The target is a DsrE family protein.

Target sequence: MEKRVFVKFVSEPRNDTLKSIVGLACAAQAIADGHRVSVFFAAAGTRLLDPGYIEELDAEMDSESKMVAGFMESLISSATLYCSFASVMATLGHSEGDGGLIVPDDQIEWSGPPGVIALATDSDVQLTY

Starting minibinder sequence: SNEILAKLSPKQLEFLEFVMEFVDPKIGLLSEDDFVEKMMDIGVSEKNAEKWYESYVDYFLAQ

Co-folded model of the target and the binder:
Amino acid sequence: MEKRVFVKFVSEPRNDTLKSIVGLACAAQAIADGHRVSVFFAAAGTRLLDPGYIEELDAEMDSESKMVAGFMESLISSATLYCSFASVMATLGHSEGDGGLIVPDDQIEWSGPPGVIALATDSDVQLTY
Amino acid sequence: SNEILAKLSPKQLEFLEFVMEFVDPKIGLLSEDDFVEKMMDIGVSEKNAEKWYESYVDYFLAQ
Repeated sequence: MEKRVFVKFVSEPRNDTLKSIVGLACAAQAIADGHRVSVFFAAAGTRLLDPGYIEELDAEMDSESKMVAGFMESLISSATLYCSFASVMATLGHSEGDGGLIVPDDQIEWSGPPGVIALATDSDVQLTY
Repeated sequence: SNEILAKLSPKQLEFLEFVMEFVDPKIGLLSEDDFVEKMMDIGVSEKNAEKWYESYVDYFLAQ
């Protein structure tokens, strides 16, 4: 049965890289299982939207695997993406329109706390990383 | 539904399959040596795999 799965990334990926990749993998698997997946990047989790940060993180694991980048590319093509505009400004120094994220600005919803609550209350399953 | 999996590399698919084993109660907690060997096969450095074992144990026990 199709479920609405809400996946939030809020923690600093470099502090626990396995947790972040587990979250990305679980989001990908939920899509593969036929669920509707919404992914929200907030606080330090917005680092996953930074191409340079992702490149450094993947290089620390294995120069050839591209685990973080690969999962992010698949989610960009298959999930509905959201970010906290305040978090993106605070952590990455970007605003909507700057074009600095790994995803085009018009392919991600620029949101905030009211959007998080709306998604949470409209979802069947919530996962936080 | 399987289109997202087709976009993943063999290493990425191998990691995804490993993550799905976290939820299978018939698969016990790996020893550190076995976990590190598995992560290195996926492409993670030995140092990072050793660092990740504590996080792996925490996720397994939280199941």

Nothing here was measured in an experiment: all structures and all effects on binding are a model's predictions.

## Variant 1: Ile4Ala + Ser9Arg

With Ile4Ala + Ser9Arg, the binder is predicted to bind far more weakly than the starting design, which remains the running best. Ile4, in the binder's first helix, nestles among the target's Ala28, Ile31, Ala32, Ser74 and Ser78, while loop residue Ser9 only grazes the target's Ser65. The variant cannot be placed reliably. Alanine may leave the first site underfilled, but the two mutations' effects cannot be separated.

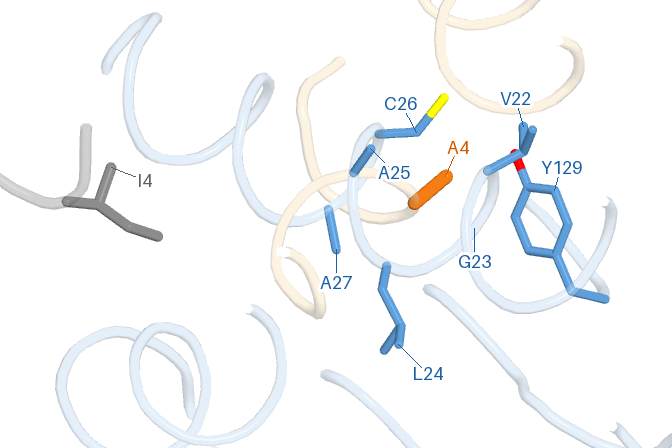
Ile4Ala laid onto the earlier design's pose, with the old side chain in gray, the new one in orange, and target residues Val22 to Ala27 and Tyr129 in blue. Only one of the repeated predictions is pictured each time, with dashes for its possible hydrogen bonds; only those that persist from model to model count as bonds in the text.

## Variant 2: Met20Lys

The Met20Lys variant is predicted to bind more weakly and is dropped. From helix 2 of the binder, Met20 rests against the target's Cys26 and Gln29. Lysine has a similar reach but ends in a charge. With the variant's pose uncertain, the contacts do not show why it fares worse.

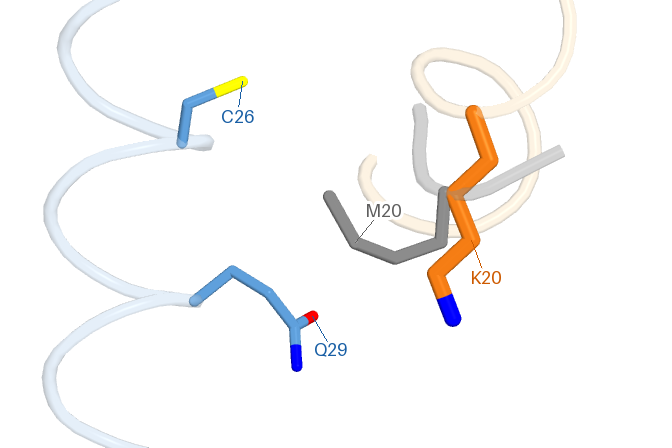
Met20Lys with the target's Cys26 and Gln29.

## Variant 3: Ser55Ala + Tyr59Ile

Ser55Ala + Tyr59Ile gives a variant predicted to bind much more weakly, so neither mutation is kept. In binder helix 4, Ser55 hydrogen-bonds to the target's Asp16, and Tyr59 lies against the target's Lys19. No dependable pose emerges for the variant. Alanine lacks the hydroxyl needed for the hydrogen bond and isoleucine is shorter than tyrosine, so either could contribute.

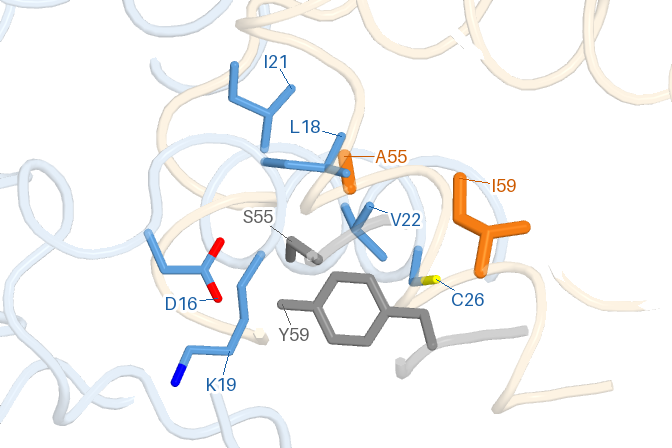
Ser55Ala + Tyr59Ile laid onto the earlier pose, near target residues including Asp16, Leu18, Lys19 and Val22.

## Variant 4: Ser1Arg

Carrying Ser1Arg, the binder is predicted to bind more weakly, and the running best stands. Ser1, at the binder's N-terminus, makes only glancing contact with the target's Ile31 and Ala32. A long, charged side chain may be unwelcome beside these nonpolar residues, though the variant's placement is too doubtful to tell.

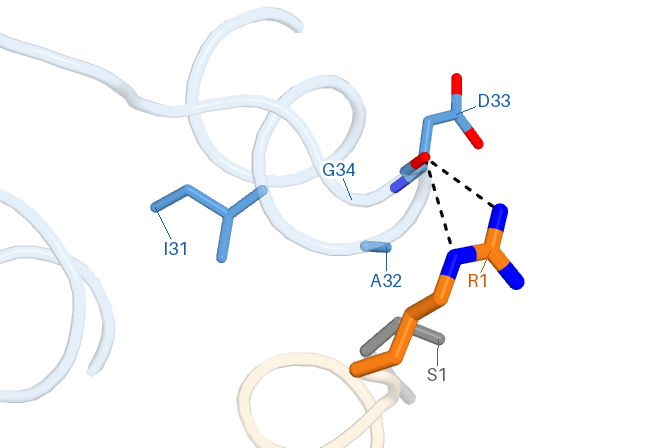
Ser1Arg beside the target's Ile31, Ala32, Asp33 and Gly34.

## Variant 5: Trp52Tyr + Ser55Val

The double variant Trp52Tyr + Ser55Val is predicted to bind far more weakly and is set aside. In binder helix 4, Trp52 spreads across the target's Thr17, Leu18, Ile21 and Met61, one turn from the serine that bonds to the target's Asp16. The model finds no convincing complex afterwards. The smaller ring, the missing serine hydroxyl or both could be responsible.

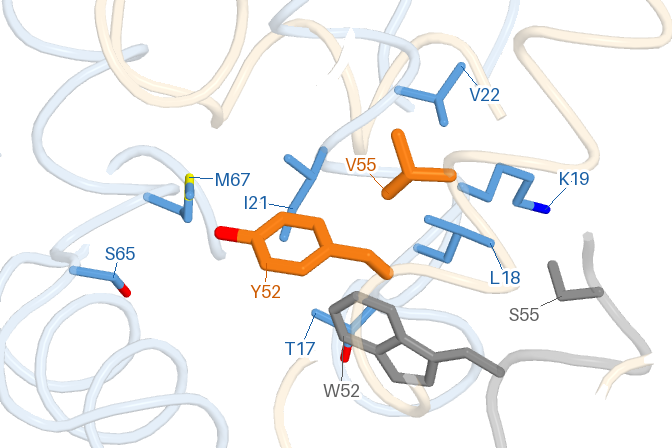
Trp52Tyr + Ser55Val laid onto the earlier pose, with target residues including Thr17, Leu18, Lys19 and Ile21.

## Variant 6: Lys51Asn

After Lys51Asn, the design is predicted to bind more weakly, so lysine stays. This residue in binder helix 4 has no consistent contact with the target, and the variant has no trustworthy pose, so contacts do not explain the result. Asparagine's lower preference for helices is one possible cause.

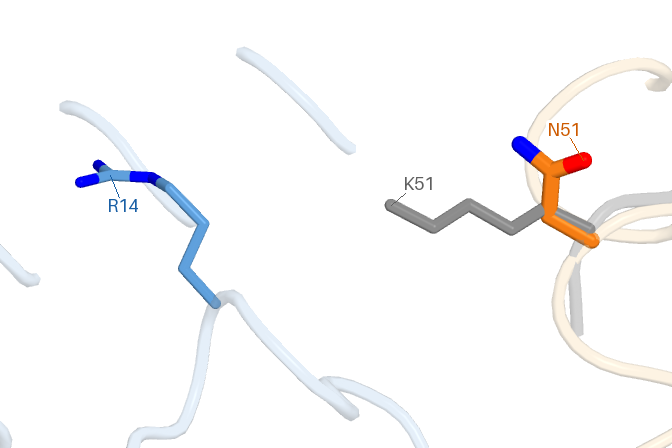
Lys51Asn with the target's Arg14.

## Variant 7: Tyr59Met

The Tyr59Met variant is predicted to bind more tightly and becomes the running best. Tyr59, in binder helix 4, meets only Lys19 of the target. Methionine keeps that contact and also reaches the target's Leu18 and Val22. Its flexible, unbranched side chain probably follows this nonpolar helix surface better than a rigid ring does.

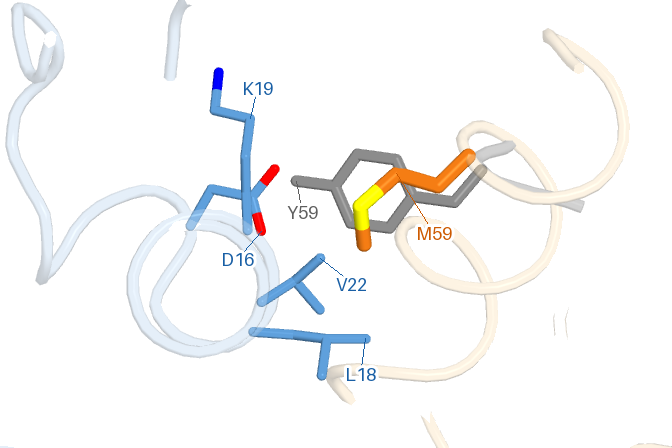
Tyr59Met among the target's Asp16, Leu18, Lys19 and Val22.

## Variant 8: Ser55Val

With Ser55Val alone, the binder is predicted to bind far more weakly, and serine is retained. Valine cannot reproduce the hydrogen bond to the target's Asp16, and the variant has no reliable pose. Replacing a hydroxyl with a branched, nonpolar group probably leaves that carboxylate without a partner.

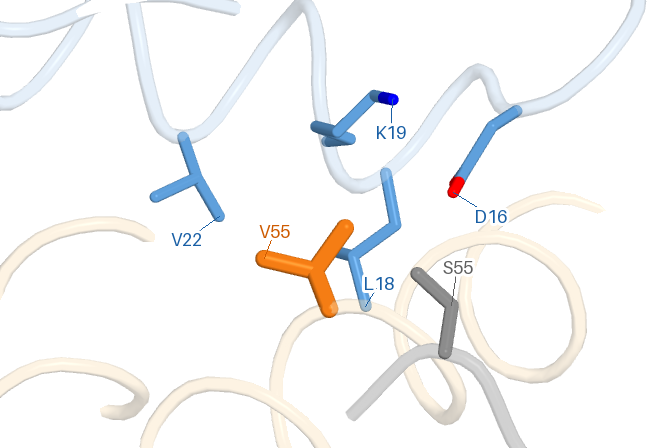
Ser55Val laid onto the earlier pose, beside the target's Asp16, Leu18, Lys19 and Val22.

## Variant 9: Trp52Val

Trp52Val yields a design predicted to bind much more weakly, leaving the running best unchanged. Valine is far smaller than the indole that covers the target's Thr17, Leu18, Ile21 and Met61, and the binder's placement becomes uncertain. This single mutation suggests that broad coverage of the patch is a mainstay of the interface.

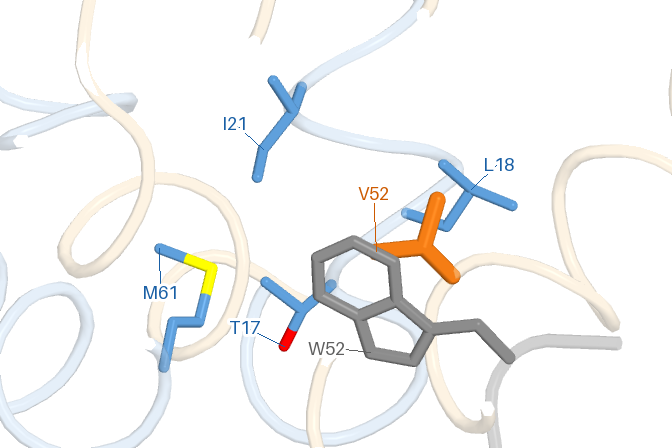
Trp52Val laid onto the earlier pose, facing the target's Thr17, Leu18, Ile21 and Met61.

## Variant 10: Gly43Tyr

The binder with Gly43Tyr is predicted to bind more weakly and is not kept. Gly43 sits in a binder loop, just brushing the target's Met61 and Asp62; tyrosine brushes only Asp62. Elsewhere, binder Gln12 loses its hydrogen bonds to the target backbone at Ser65 and Lys66. The ring adds no real packing, and the loop may need glycine's backbone freedom.

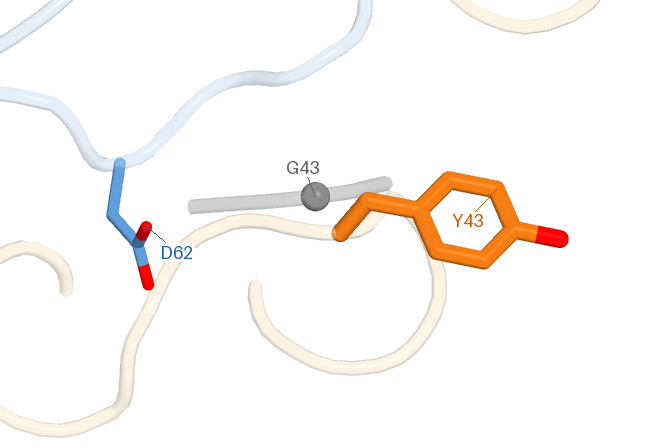
Gly43Tyr near the target's Asp62.

## Variant 11: Ile4Tyr

Ile4Tyr produces a variant predicted to bind more weakly, so isoleucine stays. Tyrosine keeps the contacts with the target's Ala28, Ile31, Ala32, Ser74 and Ser78 and adds a hydrogen bond to Ser74. Binder Gln12 switches its hydrogen bonding from the target backbone at Ser65 and Lys66 to Gly70. These contacts do not explain the decline, although the site may suit a compact aliphatic group better than a long, polar-tipped aromatic one.

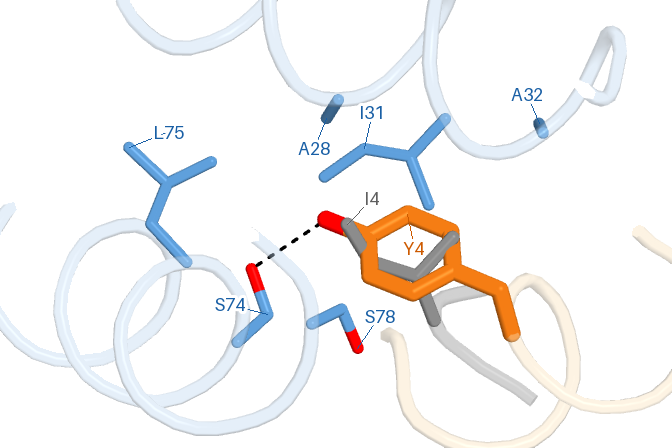
Ile4Tyr among the target's Ala28, Ile31, Ala32, Ser74, Leu75 and Ser78.

## Variant 12: Leu8Met

With Leu8Met, the design is predicted to bind more tightly and takes over as the running best. Both side chains lean on the target's Phe71 from a binder loop, so the contact changes lie elsewhere. Binder Asn2 gains a hydrogen bond to the backbone of target Ala32, and binder Phe35 meets target Leu18. Binder Gln12 leaves the target's Ser65, Lys66 and Met67 and bonds to the Gly70 backbone. Methionine's flexibility may let the binder settle more comfortably.

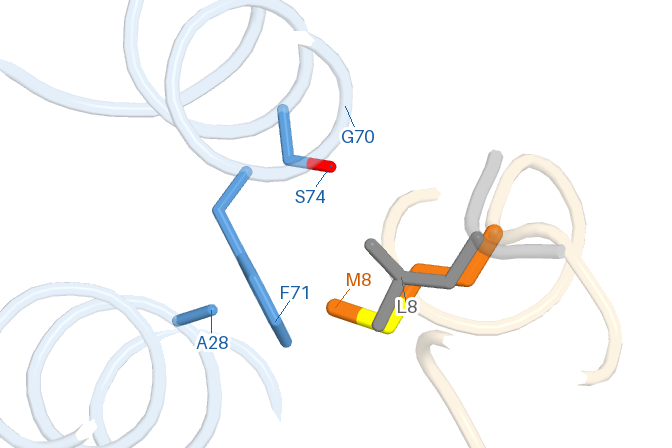
Leu8Met with the target's Ala28, Gly70, Phe71 and Ser74.

## Variant 13: Ser55Tyr

The Ser55Tyr variant is predicted to bind far more weakly and is discarded. Serine's hydrogen bond to the target's Asp16 gives way to a complex the model cannot settle. Tyrosine also has a hydroxyl, but holds it much farther from the backbone, which suggests that this position needs small size as well as polarity.

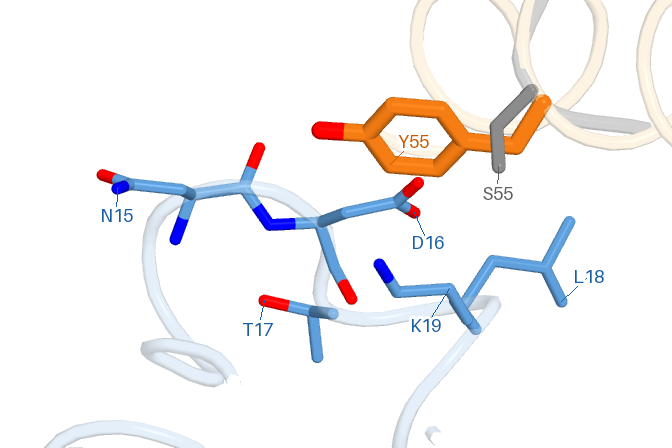
Ser55Tyr laid onto the earlier pose, alongside target residues Asn15 to Lys19.

## Variant 14: Phe35Trp

Given Phe35Trp, the binder is predicted to bind more weakly, and phenylalanine remains. Either ring reaches from binder helix 3 to the target's Leu18, so the contacts offer no explanation. The larger indole finds no new partner and may be harder to accommodate.

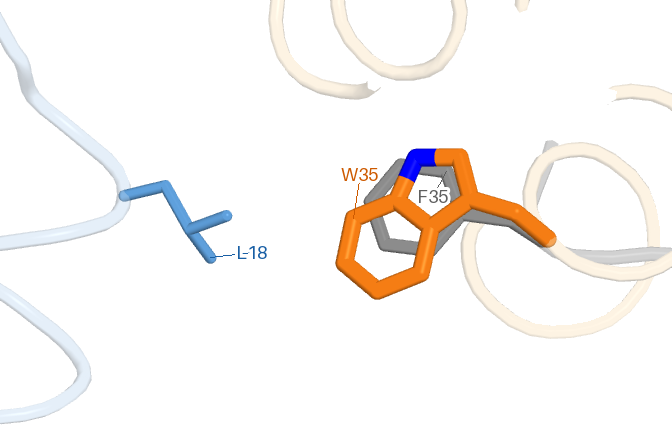
Phe35Trp against the target's Leu18.

## Variant 15: Met20Lys + Val23Leu

Met20Lys + Val23Leu gives a variant predicted to bind more tightly, and both mutations enter the running best. In binder helix 2, Lys20 keeps methionine's contact with the target's Gln29. Leu23 reaches the target's Val22, whereas Val23 had no lasting contact. Binder Val19 loses touch with Val22, and binder Trp52 regains contact with target Ile21.

Leucine's extra reach is a plausible cause, since Met20Lys alone was unfavorable. That variant had a different background, however, and Val23Leu is not tested alone, so the credit stays with the pair.

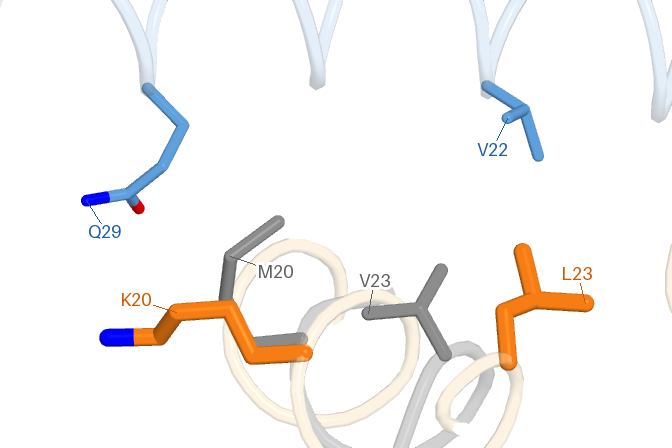
Met20Lys + Val23Leu with the target's Val22 and Gln29.

## Variant 16: Gln12Met

The Gln12Met variant is predicted to bind about as tightly as the running best and is not adopted. Gln12, in binder helix 2, lies against the target's Gly70 and Phe71 and hydrogen-bonds to Ser74 and the Gly70 backbone. Methionine gives up those bonds but keeps the packing and extends it to the target's Met67. The added nonpolar contact may offset the polar loss.

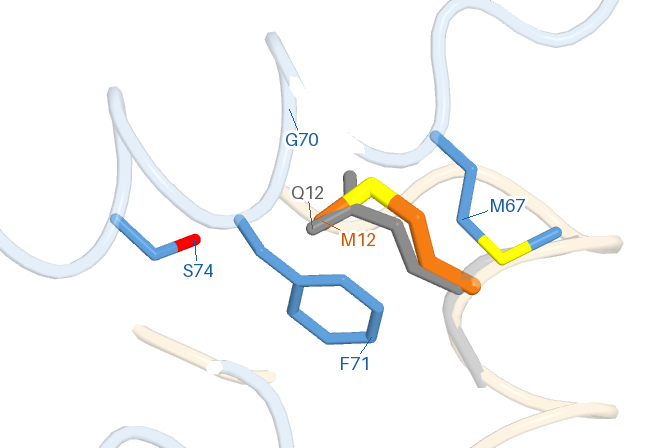
Gln12Met beside the target's Met67, Gly70, Phe71 and Ser74.

## Variant 17: Phe15Trp

Phe15Trp leaves predicted binding essentially unchanged, and the running best stands. From binder helix 2, Phe15 contacts the target's Leu18, Ile21, Val22, Ala25, Met67 and Phe71; tryptophan loses Val22 and Ala25. Binder Lys11, Leu16 and Val19 pick up target Met67, Gln29 and Val22 respectively, while binder Met8 parts from Phe71. The gains and losses appear to cancel.

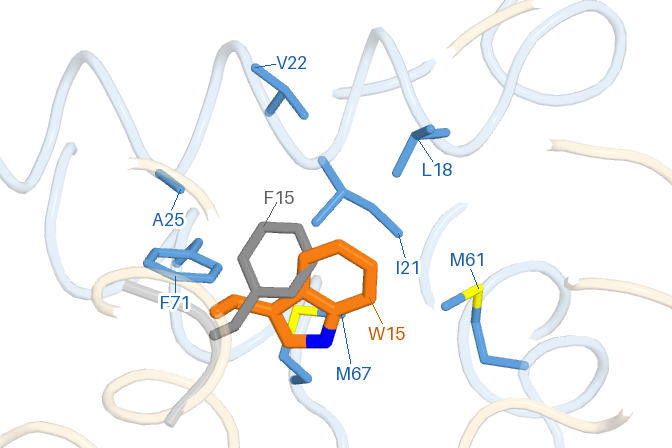
Phe15Trp among the target's Leu18, Ile21, Val22, Ala25, Met61, Met67 and Phe71.

## Variant 18: Trp52Tyr + Ser55Val

Made on the current running best, the Trp52Tyr + Ser55Val variant is predicted to bind far more weakly and is again rejected. Tyr52 retains the target's Thr17, Leu18 and Met61 and adds a hydrogen bond to Glu60, but loses Ile21. Where Ser55 bonded to the target's Asp16 and rested on Leu18, Val55 merely skims Asp16, Leu18 and Lys19. Ser55Val alone already causes a large predicted loss, so tyrosine's share is unclear.

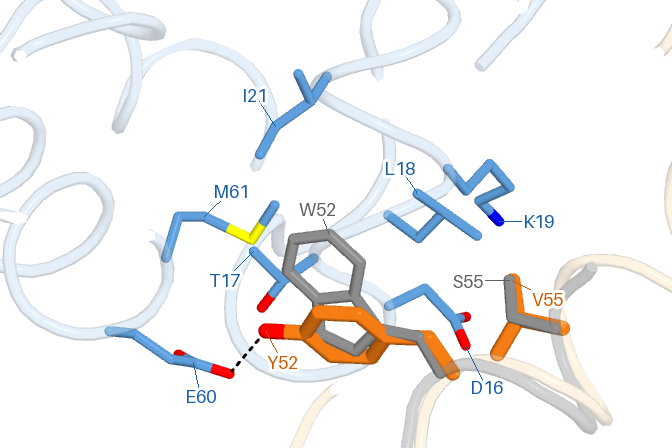
Trp52Tyr + Ser55Val with target residues Asp16 to Lys19, Ile21, Glu60 and Met61.

## Variant 19: Ile4Glu + Leu5Ile

With Ile4Glu + Leu5Ile in helix 1, the binder is predicted to bind much more weakly, and neither mutation is kept. Glu4 keeps the target's Ile31 and Ala32 and hydrogen-bonds to Ser78, but loses Ala28 and Ser74. Ile5 touches target Ala32 as leucine did.

Binder Met8 loses target Phe71, and binder Gln12 loses its hydrogen bonds to target Gly70 and Ser74. New contacts from binder Ser1, Gln12 and Phe15 to target Ala32, Met67 and Met61, respectively, apparently do not compensate. A charge in a largely nonpolar site is a likely cost, though neither mutation is isolated.

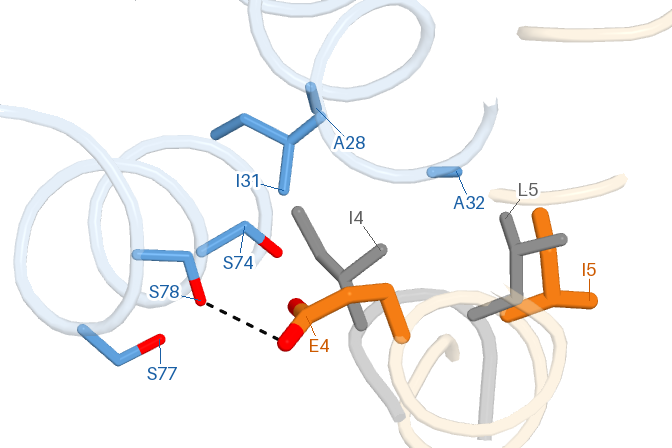
Ile4Glu + Leu5Ile near the target's Ala28, Ile31, Ala32, Ser74, Ser77 and Ser78.

## The overall best and what the target favors

The overall best is variant 15, which carries Leu8Met + Met20Lys + Val23Leu + Tyr59Met. It is predicted to bind far more tightly than the starting design, and its interface is modelled with confidence.

Final sequence: SNEILAKMSPKQLEFLEFVKEFLDPKIGLLSEDDFVEKMMDIGVSEKNAEKWYESYVDMFLAQ

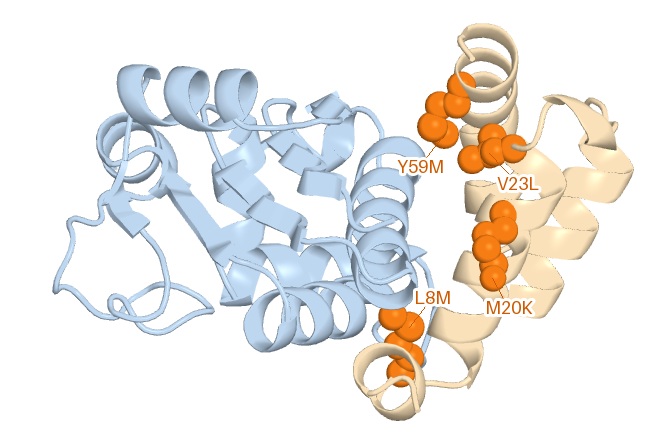
The whole final complex, with the target in pale blue, the binder in pale orange and the side chains that differ from the start as orange spheres.

The predictions favor a binder that covers the target's nonpolar helical surface, particularly Leu18, Ile21, Val22, Met61, Met67 and Phe71. Large aromatic residues carry the center: tryptophan at binder position 52, and phenylalanine or tryptophan at 15. Around them, the preferred residues are isoleucine at 4, flexible methionines at 8 and 59, phenylalanine at 35, and leucine at 23 together with lysine at 20. The clearest polar preference is a small hydrogen-bond donor, serine, at 55 opposite the target's Asp16, whereas position 12 accepts glutamine or methionine.

The predictions argue most strongly against valine at 52 and valine or tyrosine at 55. They also disfavor added bulk at 4, 35 and 43, arginine at 1 and asparagine at 51. A small or charged residue at 4 is suspect, on the evidence of paired mutations only. Trading a well-fitting nonpolar side chain for an extra hydrogen bond brings no predicted gain in any variant here.